Mutating a nanobody against an ANTAR domain-containing protein

The target is an ANTAR domain-containing protein from Nocardioides.

Target sequence: MSGTPPPPGGPAEPTDALRDEVAHLHEAVRSQRDIGMAIGLLSARYSCSTEQAWRTMLRVSQDSNTKVRTVARILVATHDGSADAADAAVLATFVDHLPPSGWPTGPWTEEDLAP

Starting nanobody, numbered sequentially along its chain: QLQLQESGPGLVKPSETLSLTCTVSGGSIITGLAFVSWIRQPPGKGLEWIGHIFGGGVTKYNPSLENRVTISVDTSKNQFSLKLSSVTAADTAVYYCAREIKRGNGRVLIDYRGQGTLVTVSS

Structure prediction before any mutation:
């Protein structure tokens, strides 16, 4: 229980234990919601399977030494336009796990200009 | 529908800084996990990618230009900008701002772009 532990003065009352468990469950629900939203956003944006989106998030989590729930929150915040400057390192790691941004050095094809 | 419009001086003197702004209307360019890019086409030549910005802060630049280019975004104005320093006649081109789509097959496509603006570098 890391959320908002009450400062118990002595042995925890049964209601304090329940309050802590409810807070933990709420945090877990928020984390799963963020993960699901991030998977959907990535899958839709990059036209990849939800499994590939999940694997990409796991690779970012591993390579940035950041919990996957935090990676998810950052991606959702970035989608919403509310990214924090402190999140830049995770976002840079995420960009590294996308297909290379190597644009062709020659003329563009009609397919490259498709809507 | 999203619309992009480039603006800035059409004439820039050699050795000065070329500065362009892309104004977006009909939606936000920073939402949706989008890459926003600057591209140019010198007269009679192909398109050259200058660089892009992702998530309001993660930039990547064409290695041939990276020590002269800065791309930034102002989310409150729904605008992003290009600064290219120490310009020469070789930097004369039509400049475009665009939104990139990265597809799962590794291709990069542009789904929205501006009309382009000609910038001439001349004394």

All structures and binding changes here are computed predictions, not measurements.

Q: Is the nanobody with mutations L33M and F35Y a better binder than the starting design?

A: No, it is predicted to be poorer. In CDR1, L33 originally rests against target L75, T78 and H79, and F35 against target V95 and L98. The variant cannot be placed reliably, so neither mutation can be singled out.

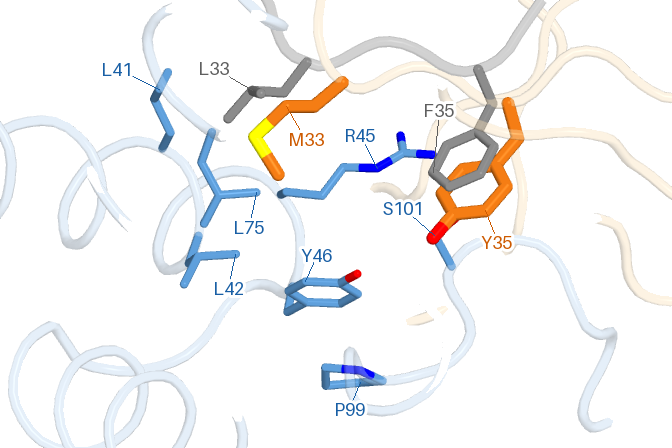
L33M and F35Y, with old side chains in gray, new ones in orange and target residues, including Y46 and L75, in blue. Throughout, dashed lines are the polar contacts of just the one model drawn; the text counts only contacts that most of the models share.

Q: Do E100I and K102Q enhance binding?

A: No, they reduce predicted binding. In CDR3, E100 hydrogen-bonds to target W103, while K102 lies against target Y46 and L98. Isoleucine's side chain cannot make that bond, but with the new pose uncertain, this is only a possible cause.

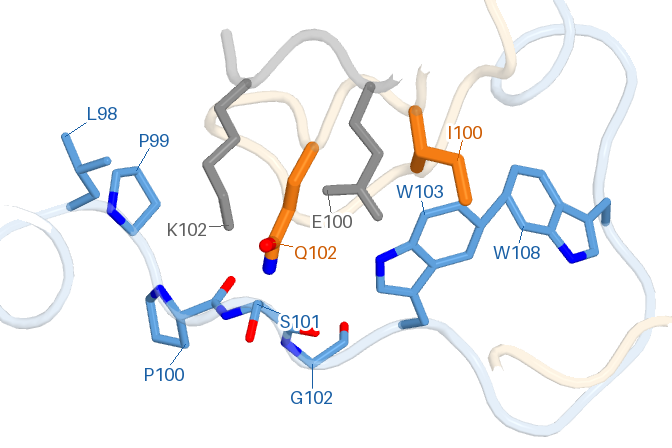
E100I and K102Q, laid onto the earlier pose, near target L98 and W103.

Q: What effect do G32K and R103T have on affinity?

A: Predicted affinity decreases. The backbone of binder G32 hydrogen-bonds to target R45 and H79, whereas binder R103 only grazes the target. Lysine may fit poorly at so close an approach, though no dependable pose shows this.

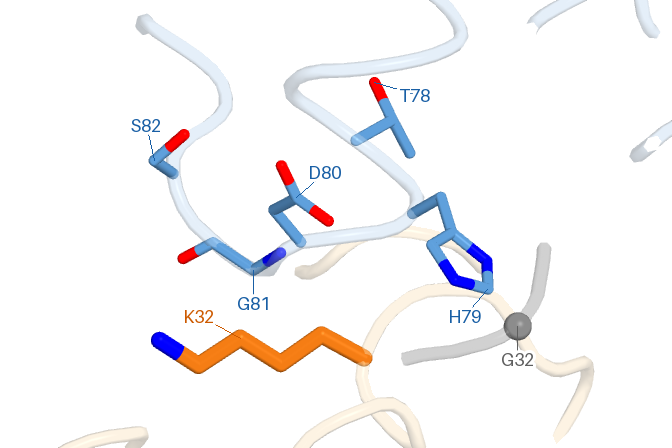
G32K, laid onto the earlier pose, near target H79 and D80.

Q: How does binding shift, if at all, with A34Y and G57L?

A: It is predicted to shift sharply upward, making this the best design so far. Binder A34 hardly reaches target R45, but Y34 packs against it. In CDR2, L57 meets target A83 and A85, where glycine has no steady contact. The added surface probably outweighs the loss of hydrogen bonds from binder E100 and G104. The mutations share the credit, and both are carried forward.

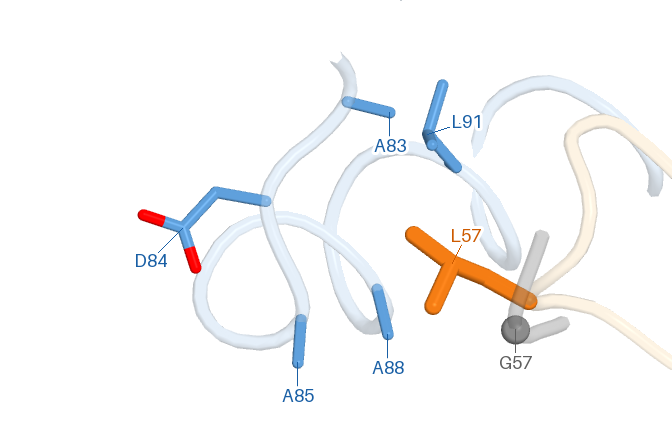
G57L beside target A83 and A85.

Q: Is L57F with V108P a gain-of-affinity pair?

A: No, modelled affinity falls steeply. The pair replaces the leucine on target A83 and A85 and the CDR3 valine on target P104 and W108. No reliable pose emerges, but the phenyl ring may be too bulky, or proline may distort the loop.

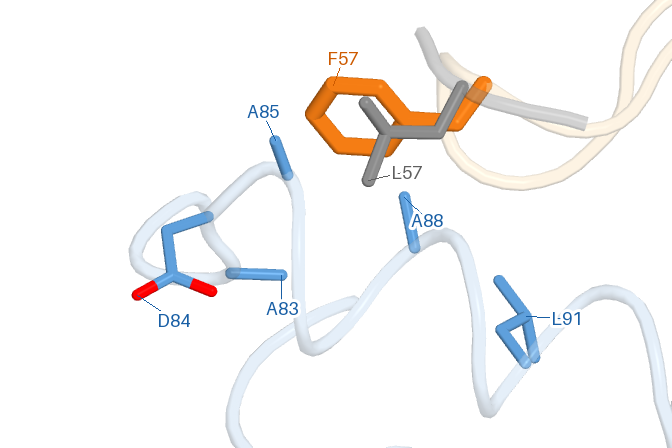
L57F near target A83, A85 and L91.

Q: Where does L33T with I101Y belong: stronger binder, weaker binder or no change?

A: Much weaker binder, by prediction. Unlike leucine, binder T33 neither packs against target T78 nor makes a backbone hydrogen bond to target Y46. Binder position 101 only brushes target R45 either way, so losing the leucine is the likelier cause.

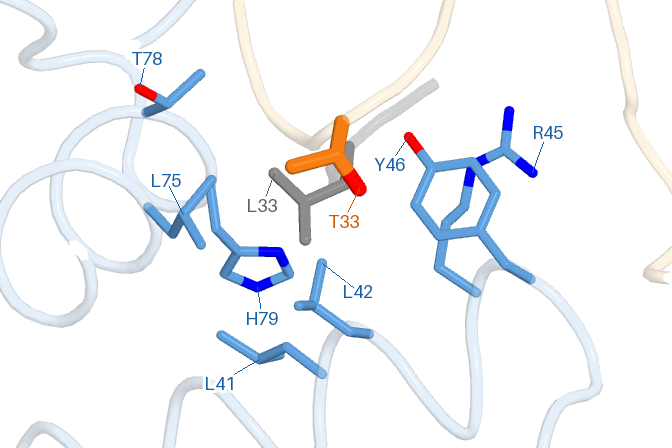
L33T among target R45, Y46, T78 and H79.

Q: Is the V58S and K102L version better than the best design so far?

A: No, it is expected to bind far more poorly. In CDR2, V58 covers L91, A92 and V95 on a target helix, while the small, polar serine reaches only L91. Binder L102 gains packing against target L98 and P99, apparently too little to compensate.

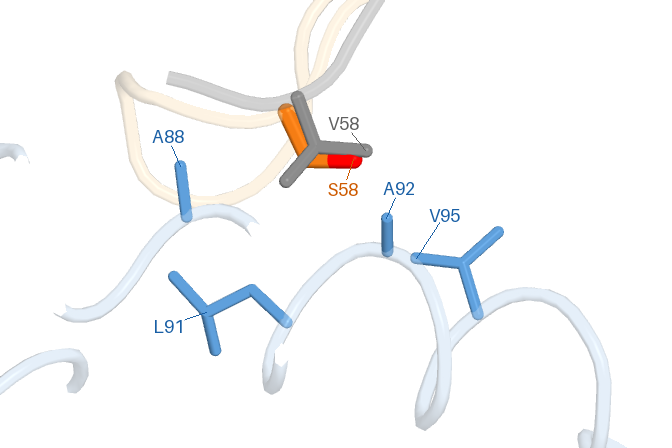
V58S facing target L91, A92 and V95.

Q: Does the L57R and R107E variant enhance binding?

A: No, it greatly reduces predicted binding. Binder position 57 takes on a charge beside the nonpolar target A83 and A85. Binder R107, which forms salt bridges with target E111 and D112, becomes an acid they should repel. Either could hurt, but the pose is unresolved.

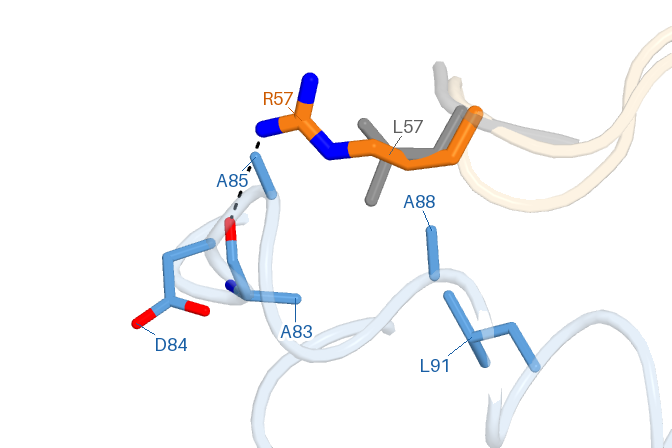
L57R near target A83, D84 and A85.

Q: How do L57R and V108A affect affinity?

A: Computed affinity decreases greatly, again without a trustworthy pose. Arginine may be a poor partner for target A83 and A85, and alanine offers target P104 and W108 less surface than valine does.

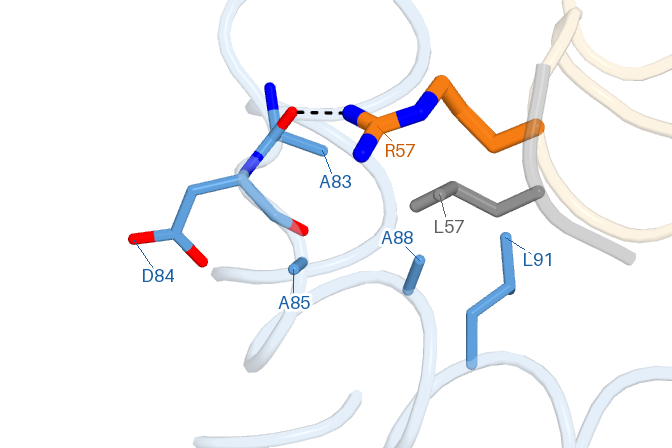
L57R with target A83, A85 and A88.

Q: Which way, if any, does binding shift with S37T and V108I?

A: It shows no appreciable predicted shift, and neither mutation is kept. Binder position 37 makes no lasting target contact in either form. Binder I108 touches target P104 and W108 just as valine does, suggesting room for a slightly larger branched side chain.

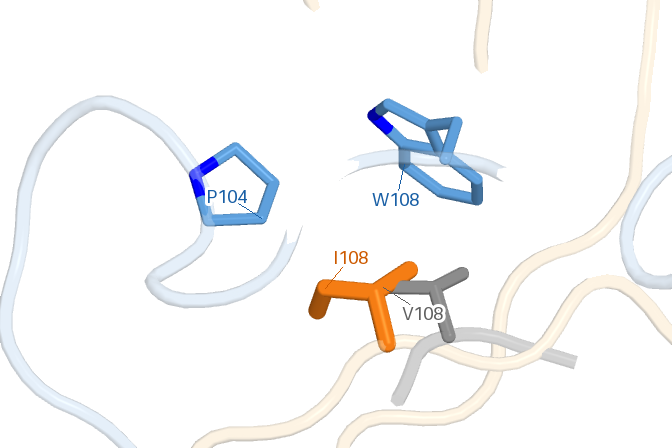
V108I beside target P104 and W108.

Q: Do I30T and V36W bring a gain in affinity?

A: Yes, predicted affinity improves, and both join the best design so far. Their own contacts do not explain it: binder T30 only skims target G81, which isoleucine packs against, and binder position 36 stays off the interface. Elsewhere, binder W49 now meets target S101, binder H52 hydrogen-bonds to that serine, and binder K60 forms a salt bridge with target D96. The benefit may therefore be indirect, through a small adjustment of the binding face.

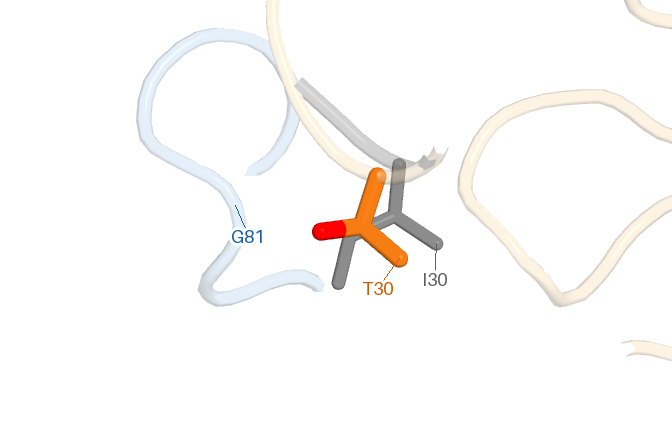
I30T beside target G81.

Q: Does V58S with V108A give a stronger binder, a weaker binder or no change?

A: A far weaker binder is predicted. Binder S58 loses target A92 and V95, and binder A108 trades target P99 and W108 for W103. Contacts from binder W49, H52 and E100 to target S101 also disappear. Trimming both valines seems to loosen two separate patches.

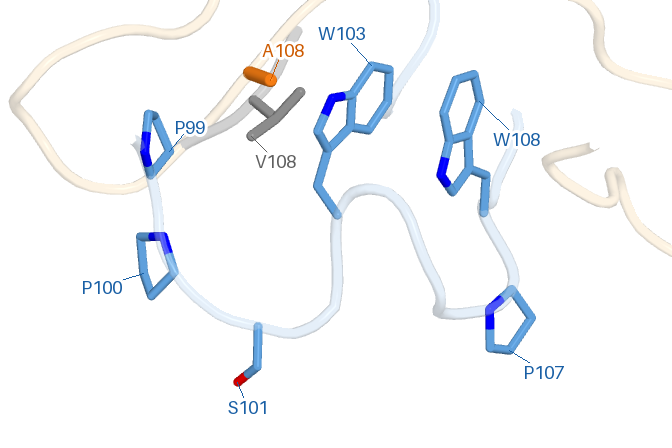
V108A near target P99, W103 and W108.

Q: Is the T31H and L33V version a better binder than the best design so far?

A: No, it is modelled as much poorer. Beforehand, binder T31 sits against target D80, and binder L33 against target T78 and H79. Histidine may crowd its site or valine may fall short, but the variant's placement is too uncertain to tell.

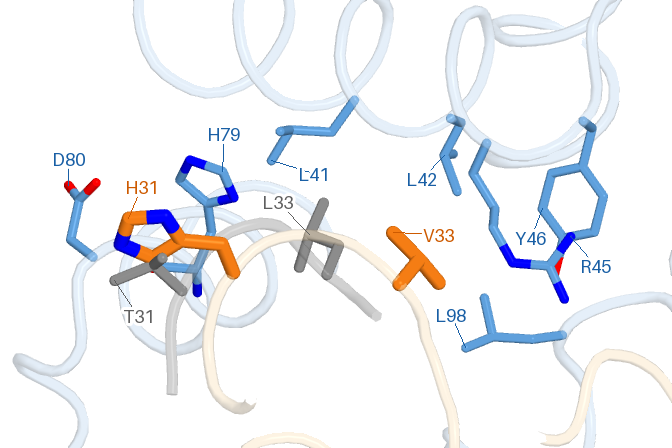
T31H and L33V near target Y46, H79 and D80.

Q: Do G32R and R107N enhance binding?

A: No, they strongly reduce predicted binding. Binder R32 keeps glycine's backbone hydrogen bonds and adds packing against target H79, so a long side chain need not break those bonds. Binder N107, however, gives up the salt bridge to target D112, and three contacts with target S101 vanish. These losses plausibly matter, though neither mutation is tested alone.

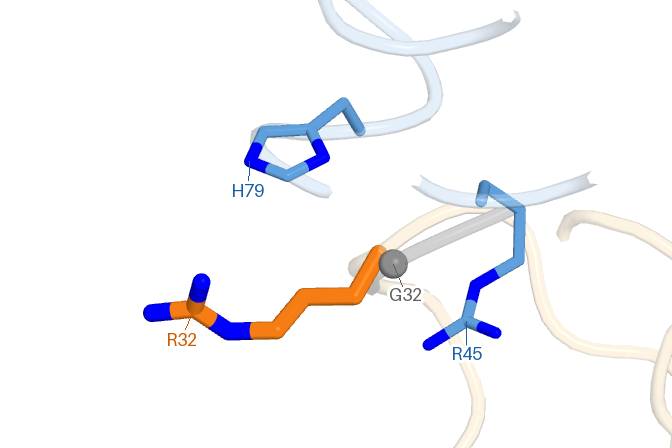
G32R beside target R45 and H79.

Q: What is the effect of V58S and E100V on affinity?

A: Predicted affinity decreases sharply. Binder S58 again holds only target L91. Binder E100 hydrogen-bonds to target S101 and touches target W108, whereas valine does neither and lies against target W103. Binder W49 and H52 also lose target S101, so both lost packing and lost hydrogen bonds may contribute.

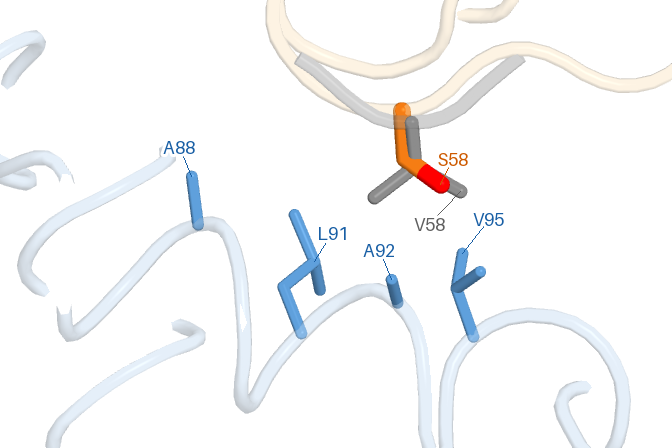
V58S with target A88, L91, A92 and V95.

Q: How does binding shift, if at all, with L33Q and R103Y?

A: It is predicted to shift far downward, and the pose moves. Binder Q33 hydrogen-bonds to target R45, Y46 and L75 but no longer packs against target T78. Binder Y103 loses arginine's hydrogen bond to target S47, and binder Y34 loses its bond to target R45. Burying a polar group costs it its bonds to water, which may be why glutamine's new bonds do not compensate.

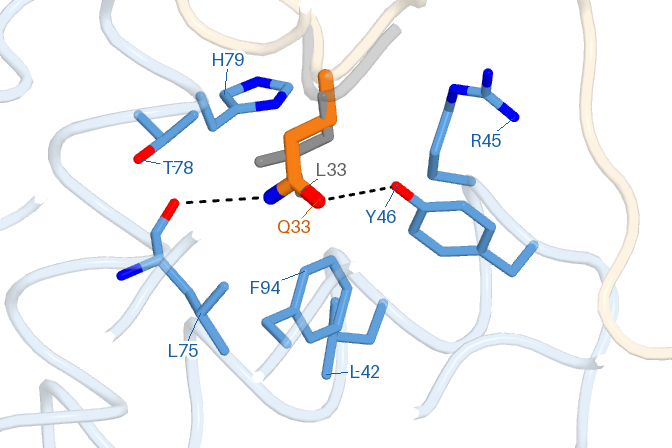
L33Q among target R45, Y46, L75 and H79.

The best design overall carries I30T, A34Y, V36W and G57L, and is predicted to bind far better than the start.

Its sequence: QLQLQESGPGLVKPSETLSLTCTVSGGSITTGLYFWSWIRQPPGKGLEWIGHIFGGLVTKYNPSLENRVTISVDTSKNQFSLKLSSVTAADTAVYYCAREIKRGNGRVLIDYRGQGTLVTVSS

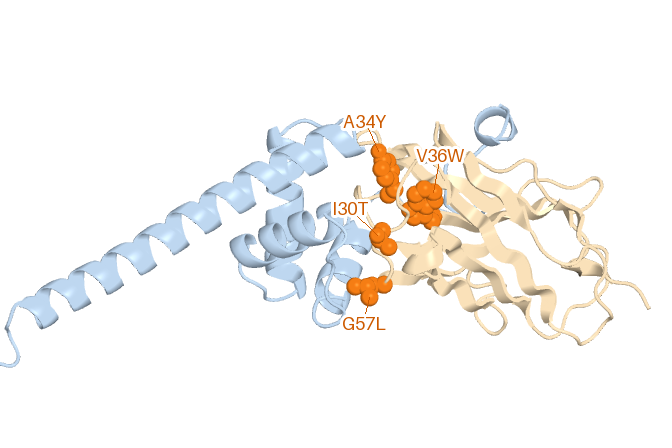
The final complex, with the target in pale blue, the binder in pale orange and the side chains changed by I30T, A34Y, V36W and G57L as orange spheres.

The predictions favor well-fitted nonpolar side chains across all three binder loops: leucine at 33 against target T78 and H79, leucine at 57 against target A83 and A85, valine at 58 on target L91, A92 and V95, and valine or isoleucine at 108 on target W108. Binder F35 and F54 add aromatic packing around target V95, and binder Y34 lies against target R45.

Around this packing, they favor matched polar partners: the backbone of binder G32 for target R45 and H79, binder H52 and E100 for target S101, binder R103 for target S47, and the positive binder K60 and R107 for target D96 and D112, respectively. Binder T30 and W36 are favored as a pair, probably indirectly.

Since every design changes two residues, the cautions are inferences. The predictions argue against shorter or polar replacements for binder L33, arginine or phenylalanine at 57, serine at 58, alanine or proline at 108, long basic side chains at 32, and removing the charge at 100 or 107.